User: The target is an NYN domain-containing protein, and its site mixes exposed strand backbone, nonpolar side chains and charged groups. How can a minibinder satisfy such different kinds of chemistry at once?

Target sequence: MNLSDIKTKSIGKNRYKIAIGTDYPNIEIGLKKSGWPIPFDYEVIENFAKQKGEIILSRIYGDWSYLRNSKMFLSQFDVELVDVPHVLVMGQRMKDTVDTKMAMDTGMMLYEYPEIDMVIMVSGDADFIPVIKTLKQFKSIKVIIIGERESMSDSYGGVADQTFFYQYIADMD

Starting binder: SLIQEALIEFEELDPDRNDAGTPGVFATLTITDDNGKSDHYFALAWEKTMDEAKQRAYNQNAAIFKELLENQ

Predicted structure:
């Protein structure tokens, strides 16, 4: 395969009404492991979304009691910081709580804001695959996944409409 | 895994999102491997004409594609 094998297509103009959900622990942990700057730069996500349409709402989920500096940094943006405290079961329970909260909130906001026709999920966690399948069964929406390059689940193919790596979006700045 | 398909889709951007009021394009590169897994990349370009904007965005996506080919 070579450069002349690239196909091209024009798909016209679209202006989406966008909801953004960010799984902060997932994206920051991945960036730290790959040696990328932290805290995660929400402006990268915001600028990406603004090229696709209007942001109706954006939420970042995390346990902000342990993330004071990140909370202060992220508070400068037009985004809701949703507090999801740790539930300690033998000191080990974290991710299931964020995933559950994001999943419920996404379903509820599509009902509350019927004009939303695009959902951007910032997480590489495959636990959102059943959520995406359910949402697309009942709503005509486009779903974009943005995840950390090294930790992105291979299972998003065929479920999300598009998948992007945060690192590649950030490099386009 | 081996790359089986490369597609660039152009979305024309509203000129009023640009200080200069010039044509712009959001170009999505979709790479599909031999397992049917797809990954996506993008380029953004603003130029004096839509053809020039598409060419610049195409060139950026083509550079990404070339790097992916060299590393597969």
């Amino acid at each position: 395969m070579n450069l002349s094998d690239i196909k091209t297509k024009s798909i016209g103009k679209n202006r989406y009404k966008i909801a953004i959900g960010t799984d902060y622990p997932n994206i920051e942990i991945g960036l730290k492991k790959s040696g990328w700057p932290i805290p995660f730069d929400y402006e990268v996500i915001e600028n990406f979304a603004k090229q696709k349409g209007e942001i109706i709402l954006s939420r970042i989920y995390g346990d902000w009691s342990y993330l004071r500096n990140s909370k202060m940094f992220l508070s400068q943006f037009d985004v809701e910081l949703v507090d999801v405290p740790h539930v300690l079961v033998m000191g080990q329970r974290m991710k299931d709580t964020v995933d559950t909260k994001m999943a419920m909130d996404t379903g509820m906001m599509l009902y509350e804001y019927p004009e939303i026709d695009m959902v951007i999920m910032v997480s590489g966690d495959a636990d959102f695959i059943p959520v995406i399948k359910t949402l697309k069964q009942f709503k005509s929406i486009k779903v974009i996944i943005i995840g950390e390059r090294e930790s992105m689940s291979d299972s998003y193919g065929g479920v999300a409409d598009q998948t992007f790596f945060y690192q590649y979006i950030a490099d386009m700045d | 895994s081996l790359i089986q398909e490369a597609l660039i889709e152009f979305e024309e951007l509203d000129p009023d999102r640009n200080d200069a009021g010039t044509p712009g394009v959001f170009a999505t590169l979709t790479i599909t491997d031999d397992n049917g897994k797809s990954d996506h990349y993008f380029a953004l370009a603003w130029e004096k004409t839509m053809d020039e904007a598409k060419q610049r965005a195409y060139n950026q996506n083509a550079a990404i594609f070339k790097e992916l080919l060299e590393n597969q």

Expert: Every structure and outcome here is computed by a predictive model, with nothing measured in a lab. The 72-residue binder starts with its first strand hydrogen bonded to the backbone of target K7, K9 and I11. Its second and third strands cover the region around target F48 and F164, while its helix meets the target's N-terminus. Each design is compared with the baseline, the best design so far.

User: What does F65→Y do in the binder's helix?

Expert: It is predicted to diminish binding, so F65 stays. The phenylalanine rests against target M1, N2, L3 and I6, whereas the tyrosine design cannot be placed reliably. The added hydroxyl may be costly to bury in this mostly nonpolar patch.

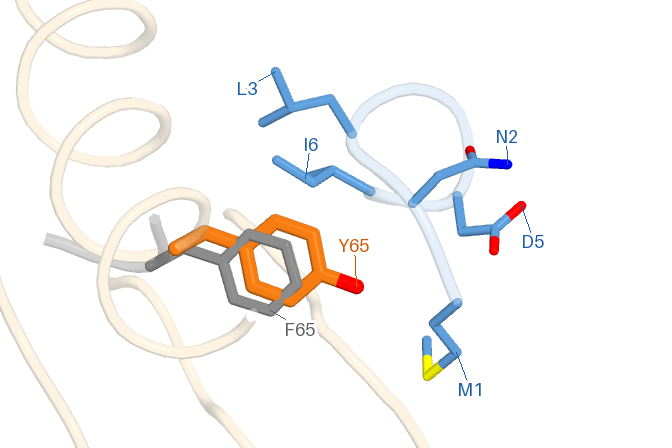
The F65→Y swap, with the old side chain in gray, the new one in orange and target M1, N2, L3, D5 and I6 in blue. Here and below, any dashes link polar atoms that lie close in one sampled model; only those that persist from model to model count as bonds in the text.

User: And Q60→K, also in the helix?

Expert: Computed binding is about the same, and the baseline stands. Neither glutamine nor lysine keeps a consistent contact with the target here, which may be why the extra charge matters little.

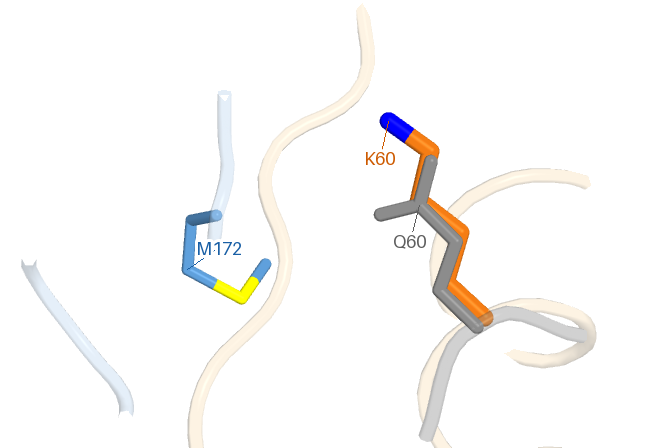
Binder Q60→K, shown with target M172.

User: How does F26→Y fare in the second strand?

Expert: It underperforms in silico by a wide margin and is dropped. Binder F26 lies against F48, Q51 and K52 on a target helix. With tyrosine the binding arrangement is uncertain, so the cause is an inference: a surface formed by an aromatic ring and the carbon stems of polar residues may offer a hydroxyl no good partner.

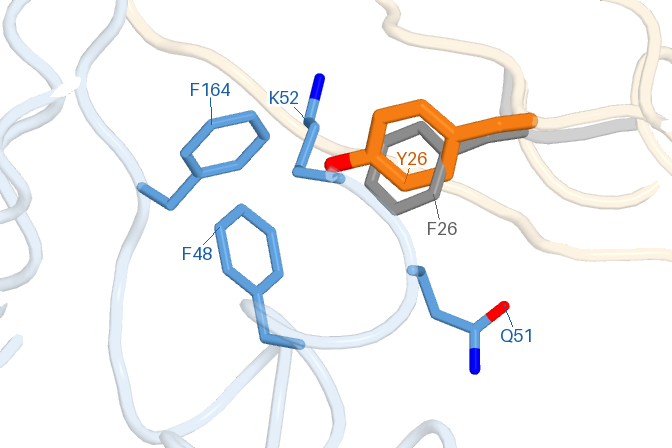
Binder F26→Y overlaid on the baseline pose, with target F48, Q51, K52 and F164.

User: What about L7→H in the first strand?

Expert: Computed binding goes down, and leucine is retained. Binder L7 lies along target K7 and T8, where the strands pair, but the histidine design yields no trustworthy pose. A rigid, polar ring may cover those side chains less well.

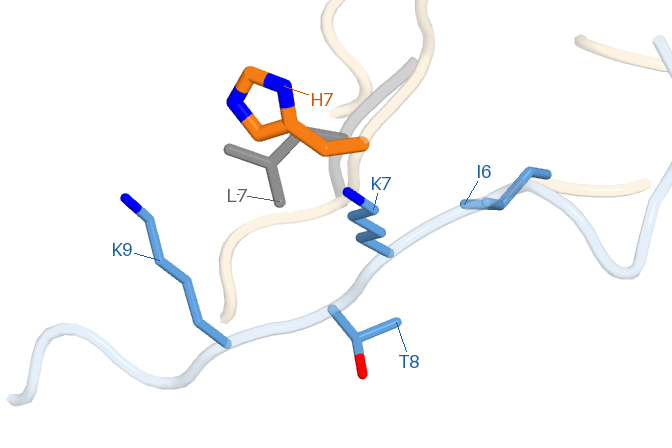
Binder L7→H beside target I6, K7, T8 and K9.

User: What happens with Q4→E, earlier in that strand?

Expert: Predicted binding holds roughly level, so the swap is not kept. Both side chains only graze target M1, and the new charge finds no salt bridge. Binder L69 picks up a contact with target N2, to no evident benefit.

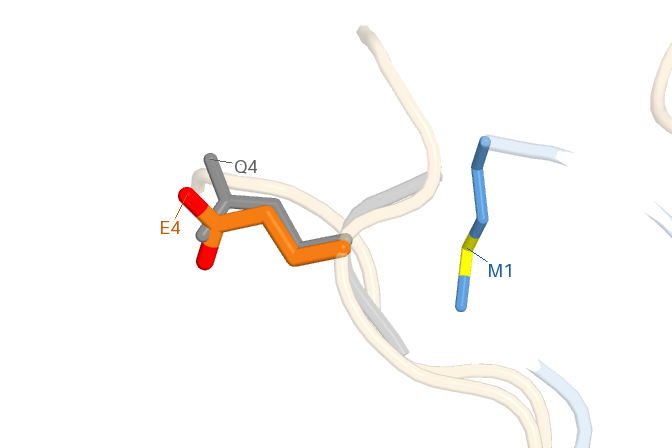
Binder Q4→E near target M1.

User: How about R17→L, in the loop after the first strand?

Expert: This swap is predicted to boost binding, and the design becomes the baseline. Binder R17 puts a positive charge close to target R15. Leucine only brushes target R15, K50 and Q51, so the gain probably comes from relieving repulsion. The contact between binder L69 and target N2 appears too, but it also accompanies the neutral Q4→E swap.

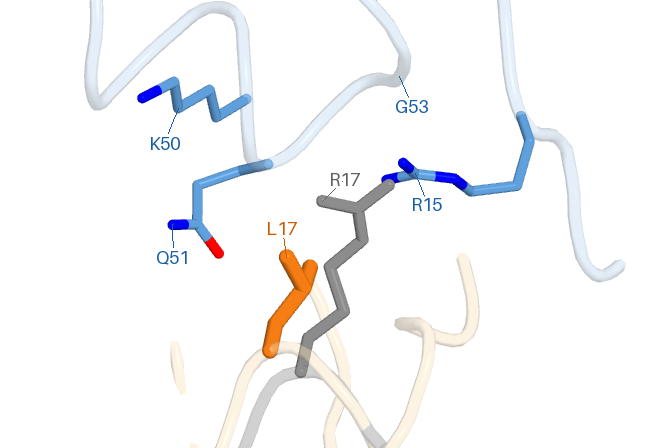
Binder R17→L with target R15, K50, Q51 and G53.

User: What does S38→L do in the third strand?

Expert: It performs about like the baseline in silico, and serine stays. Binder S38 skims target T163, and leucine makes only glancing contact with target G158 and T163. The larger side chain apparently finds little surface to bury.

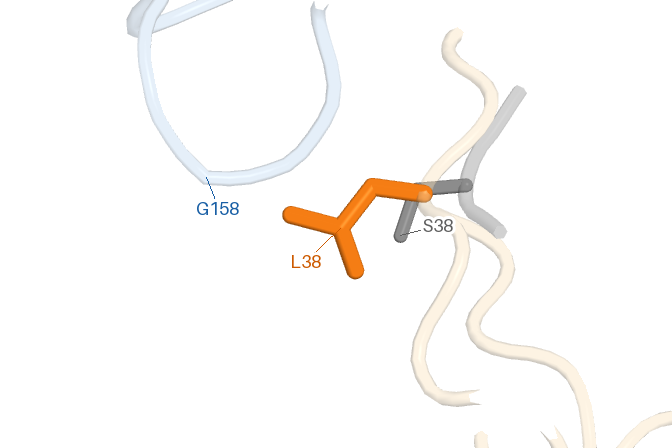
Binder S38→L near target G158.

User: And T28→Q in the second strand?

Expert: Computed binding goes down sharply, so threonine remains. Binder T28 sits against target F164, while the glutamine design has no dependable placement. Threonine is short, branched and well suited to strands, and a longer polar side chain may not fit against that ring.

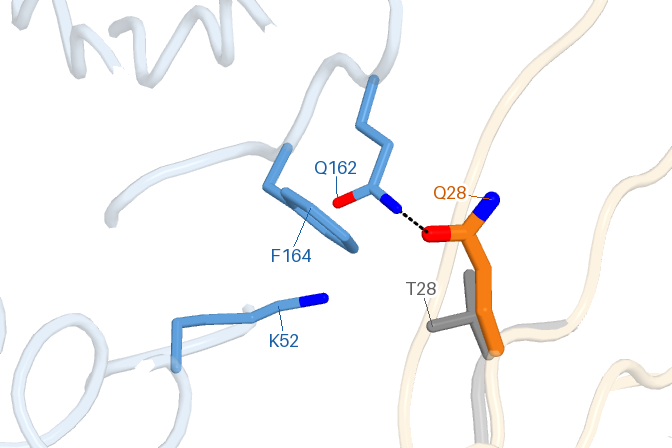
Binder T28→Q with target K52, Q162 and F164.

User: What comes of combining D39→L in the third strand with Q60→K and K66→L in the helix?

Expert: The design outperforms the baseline in silico, and all three swaps are carried forward. Binder D39 has only marginal contact with target F165, whereas leucine settles against both T163 and F165. Binder K60 now reaches target M172, and L66 firms up a faint contact with target L3.

Elsewhere, binder L7 gains target K9 and binder Y41 gains target F165. The salt bridge from binder K37 to target D154 is lost, as are hydrogen bonds from binder E12 to target G12 and binder H40 to target T163. Replacing charges with leucines beside nonpolar residues plausibly outweighs those losses, but no single swap can take the credit. Q60→K alone is neutral in the starting design.

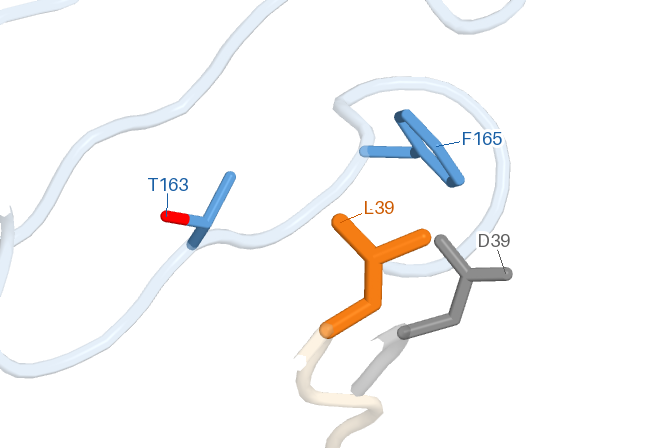
Binder D39→L beside target T163 and F165.

User: How about F26→D and L39→Y in the strands, with L69→I in the helix?

Expert: Together they are predicted to diminish binding greatly, and none is kept. Binder D26 forms a salt bridge with target K52 but gives up the ring's packing against target F48, Q51 and K52. Binder Y39 loses target T163 and scarcely reaches F165, while binder I69 still meets target M1.

Binder E11 trades its own salt bridge with target K52 for hydrogen bonds to target N14 and Y16, and binder H40 loses its backbone bond to target T163. Lost nonpolar packing is a likely cause, though the swaps cannot be separated.

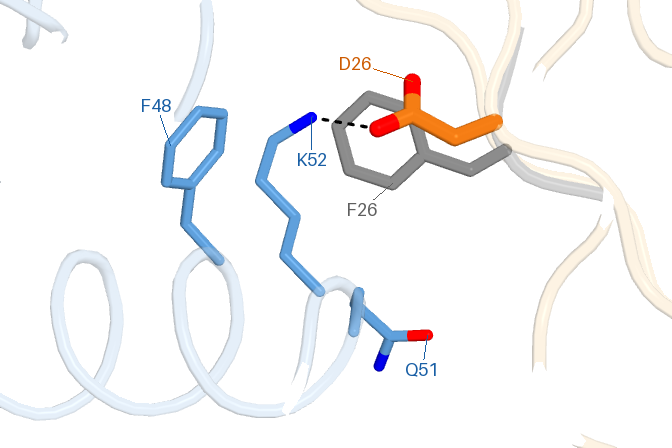
Binder F26→D facing target F48, Q51 and K52.

User: What does F42→P do in the third strand?

Expert: Computed binding goes up substantially, making this the baseline. Binder F42 contacts target F48, F164 and I169. Proline lets go of target F48, keeps the other two, and adds Y168 and M172. Binder F26 also reaches target M172, while binder K37 and S38 engage target G157, the latter through a backbone hydrogen bond.

Proline often disrupts strands because it lacks a backbone NH. Here its compact ring may let the surfaces sit closer together.

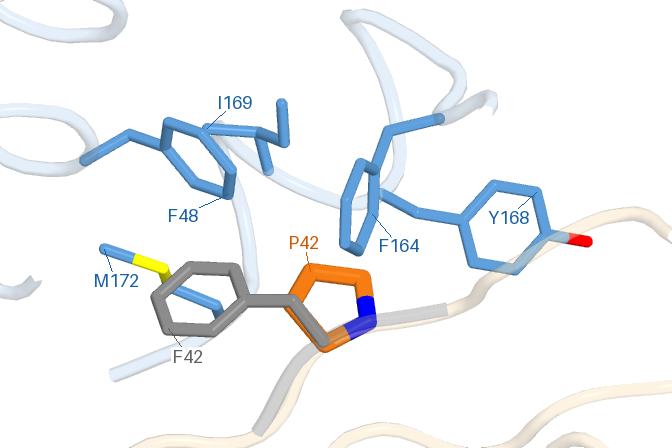
Binder F42→P among target F48, F164, Y168, I169 and M172.

User: And L7→V and F10→D in the first strand, with K60→F in the helix?

Expert: That combination underperforms in silico and is set aside. Binder V7 keeps target K7 but loses T8 and K9. Binder D10 preserves the backbone pairing, but exchanges the ring's contact with target T8 for packing and a hydrogen bond with target S10, which loses its bond to binder K54. Binder F60 leans on target M172 instead of hydrogen bonding to its backbone, and the contacts with target G157 disappear. Thinner packing along the paired strands may contribute, but no swap is isolated.

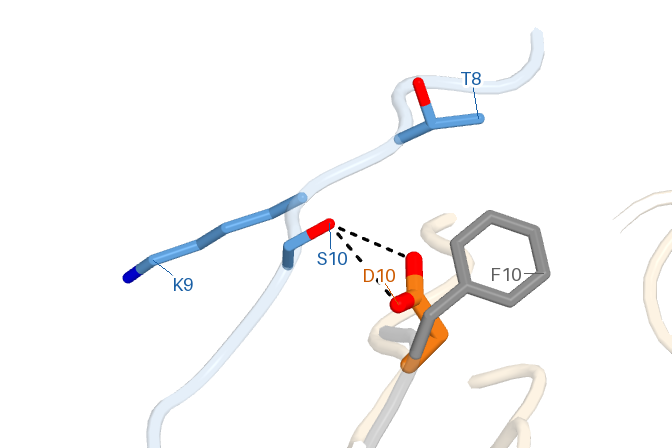
Binder F10→D alongside target T8, K9 and S10.

User: What is the effect of K37→D in the third strand?

Expert: Computed binding is essentially unchanged, so lysine stays. Binder K37 hydrogen bonds to the backbone of target D154 and touches G157. Aspartate keeps only the G157 contact, and binder S38 loses its backbone bond to that residue. These bonds seem to contribute little.

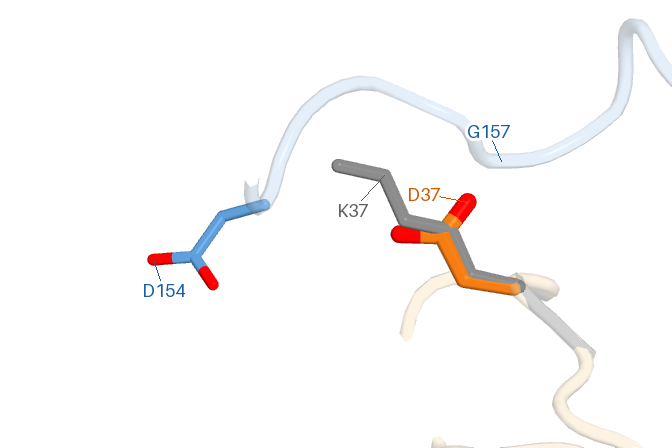
Binder K37→D near target D154 and G157.

User: How does L69→M fare in the helix?

Expert: It roughly ties with the baseline in silico and is not adopted. Either side chain rests on target M1, although binder I3 loses its contact there. One flexible nonpolar residue appears to stand in for another.

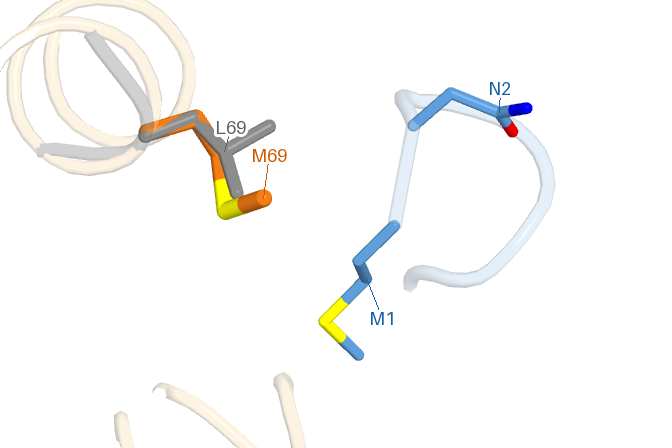
Binder L69→M beside target M1 and N2.

User: What about H40→F in the third strand?

Expert: The swap is predicted to diminish binding, so histidine remains. Binder H40 lies against target Q162 and F164, and both its backbone and side chain hydrogen bond to the backbone of target T163. Phenylalanine touches all three but makes neither bond. Binder K37 and S38 also lose target G157, and binder L39 loses target T163, suggesting that histidine helps align this stretch.

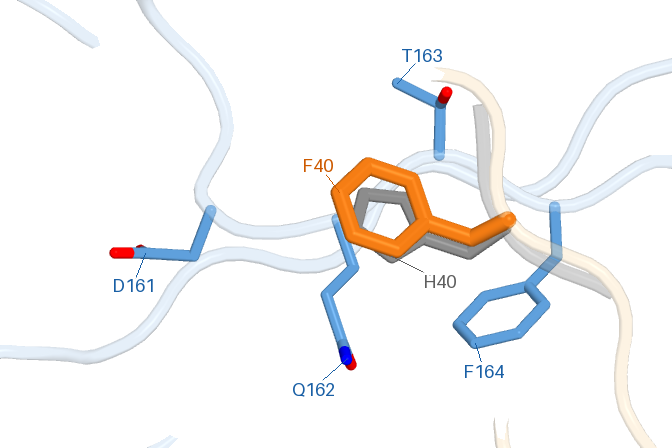
Binder H40→F with target D161, Q162, T163 and F164.

User: And F26→E in the second strand, with S38→T and Y41→F in the third?

Expert: Computed binding goes down, and the baseline holds. Binder E26 replaces packing against target F48, Q51, K52 and M172 with a salt bridge to K52, while binder E11 loses its bridge to that lysine. Binder T38 keeps the backbone bond to target G157 and adds a side-chain bond, and binder F41 retains target F165 and Y168. Losing F26 is the likeliest cause, in keeping with the other swaps there, though this design does not isolate it.

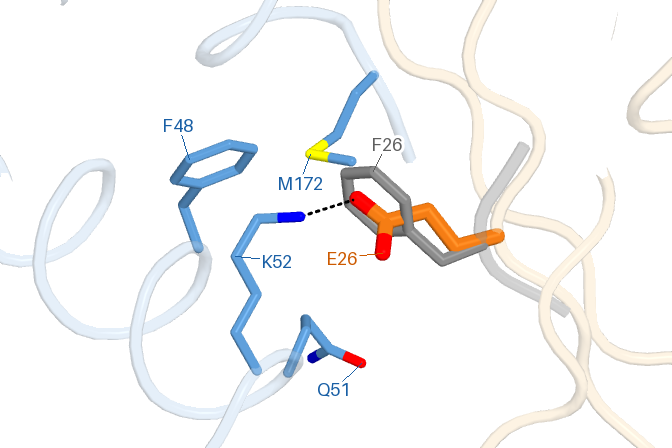
Binder F26→E facing target F48, Q51, K52 and M172.

User: Which design ranks highest overall?

Expert: The one carrying R17→L, D39→L, F42→P, Q60→K and K66→L. It far outperforms the start in silico, and its interface is predicted with confidence.

Final binder: SLIQEALIEFEELDPDLNDAGTPGVFATLTITDDNGKSLHYPALAWEKTMDEAKQRAYNKNAAIFLELLENQ

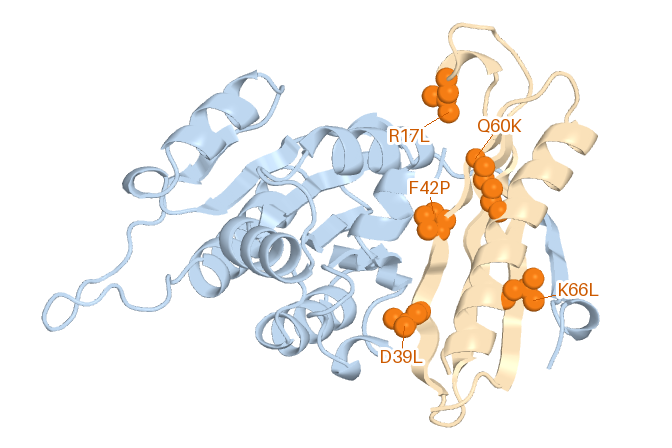
The whole final complex, with the target in pale blue, the binder in pale orange and side chains that differ from the start as orange spheres.

User: So what does this target want from a binder?

Expert: The predictions favor backbone pairing with target K7, K9, I11 and T163, surrounded by closely fitted nonpolar side chains. On the binder, that means leucine at 7 along the paired strand, phenylalanine at 26 against target F48, and phenylalanine at 65 against the target's N-terminus. Around target F164, they favor compact residues, threonine at 28 and proline at 42, with a hydrogen-bonding histidine at 40. Leucines at 39 and 66 and lysine at 60 are supported only as a group, while binder positions 4, 37, 38 and 69 tolerate the single swaps tried.

The predictions disfavor a positive charge at binder 17 near target R15, a hydroxyl on the rings at 26 or 65, and a longer polar side chain at 28. Designs that trade aromatic packing at 10 or 26 for an acidic side chain also rank lower, though always with other swaps alongside, so a new salt bridge or hydrogen bond should be weighed against the packing it replaces.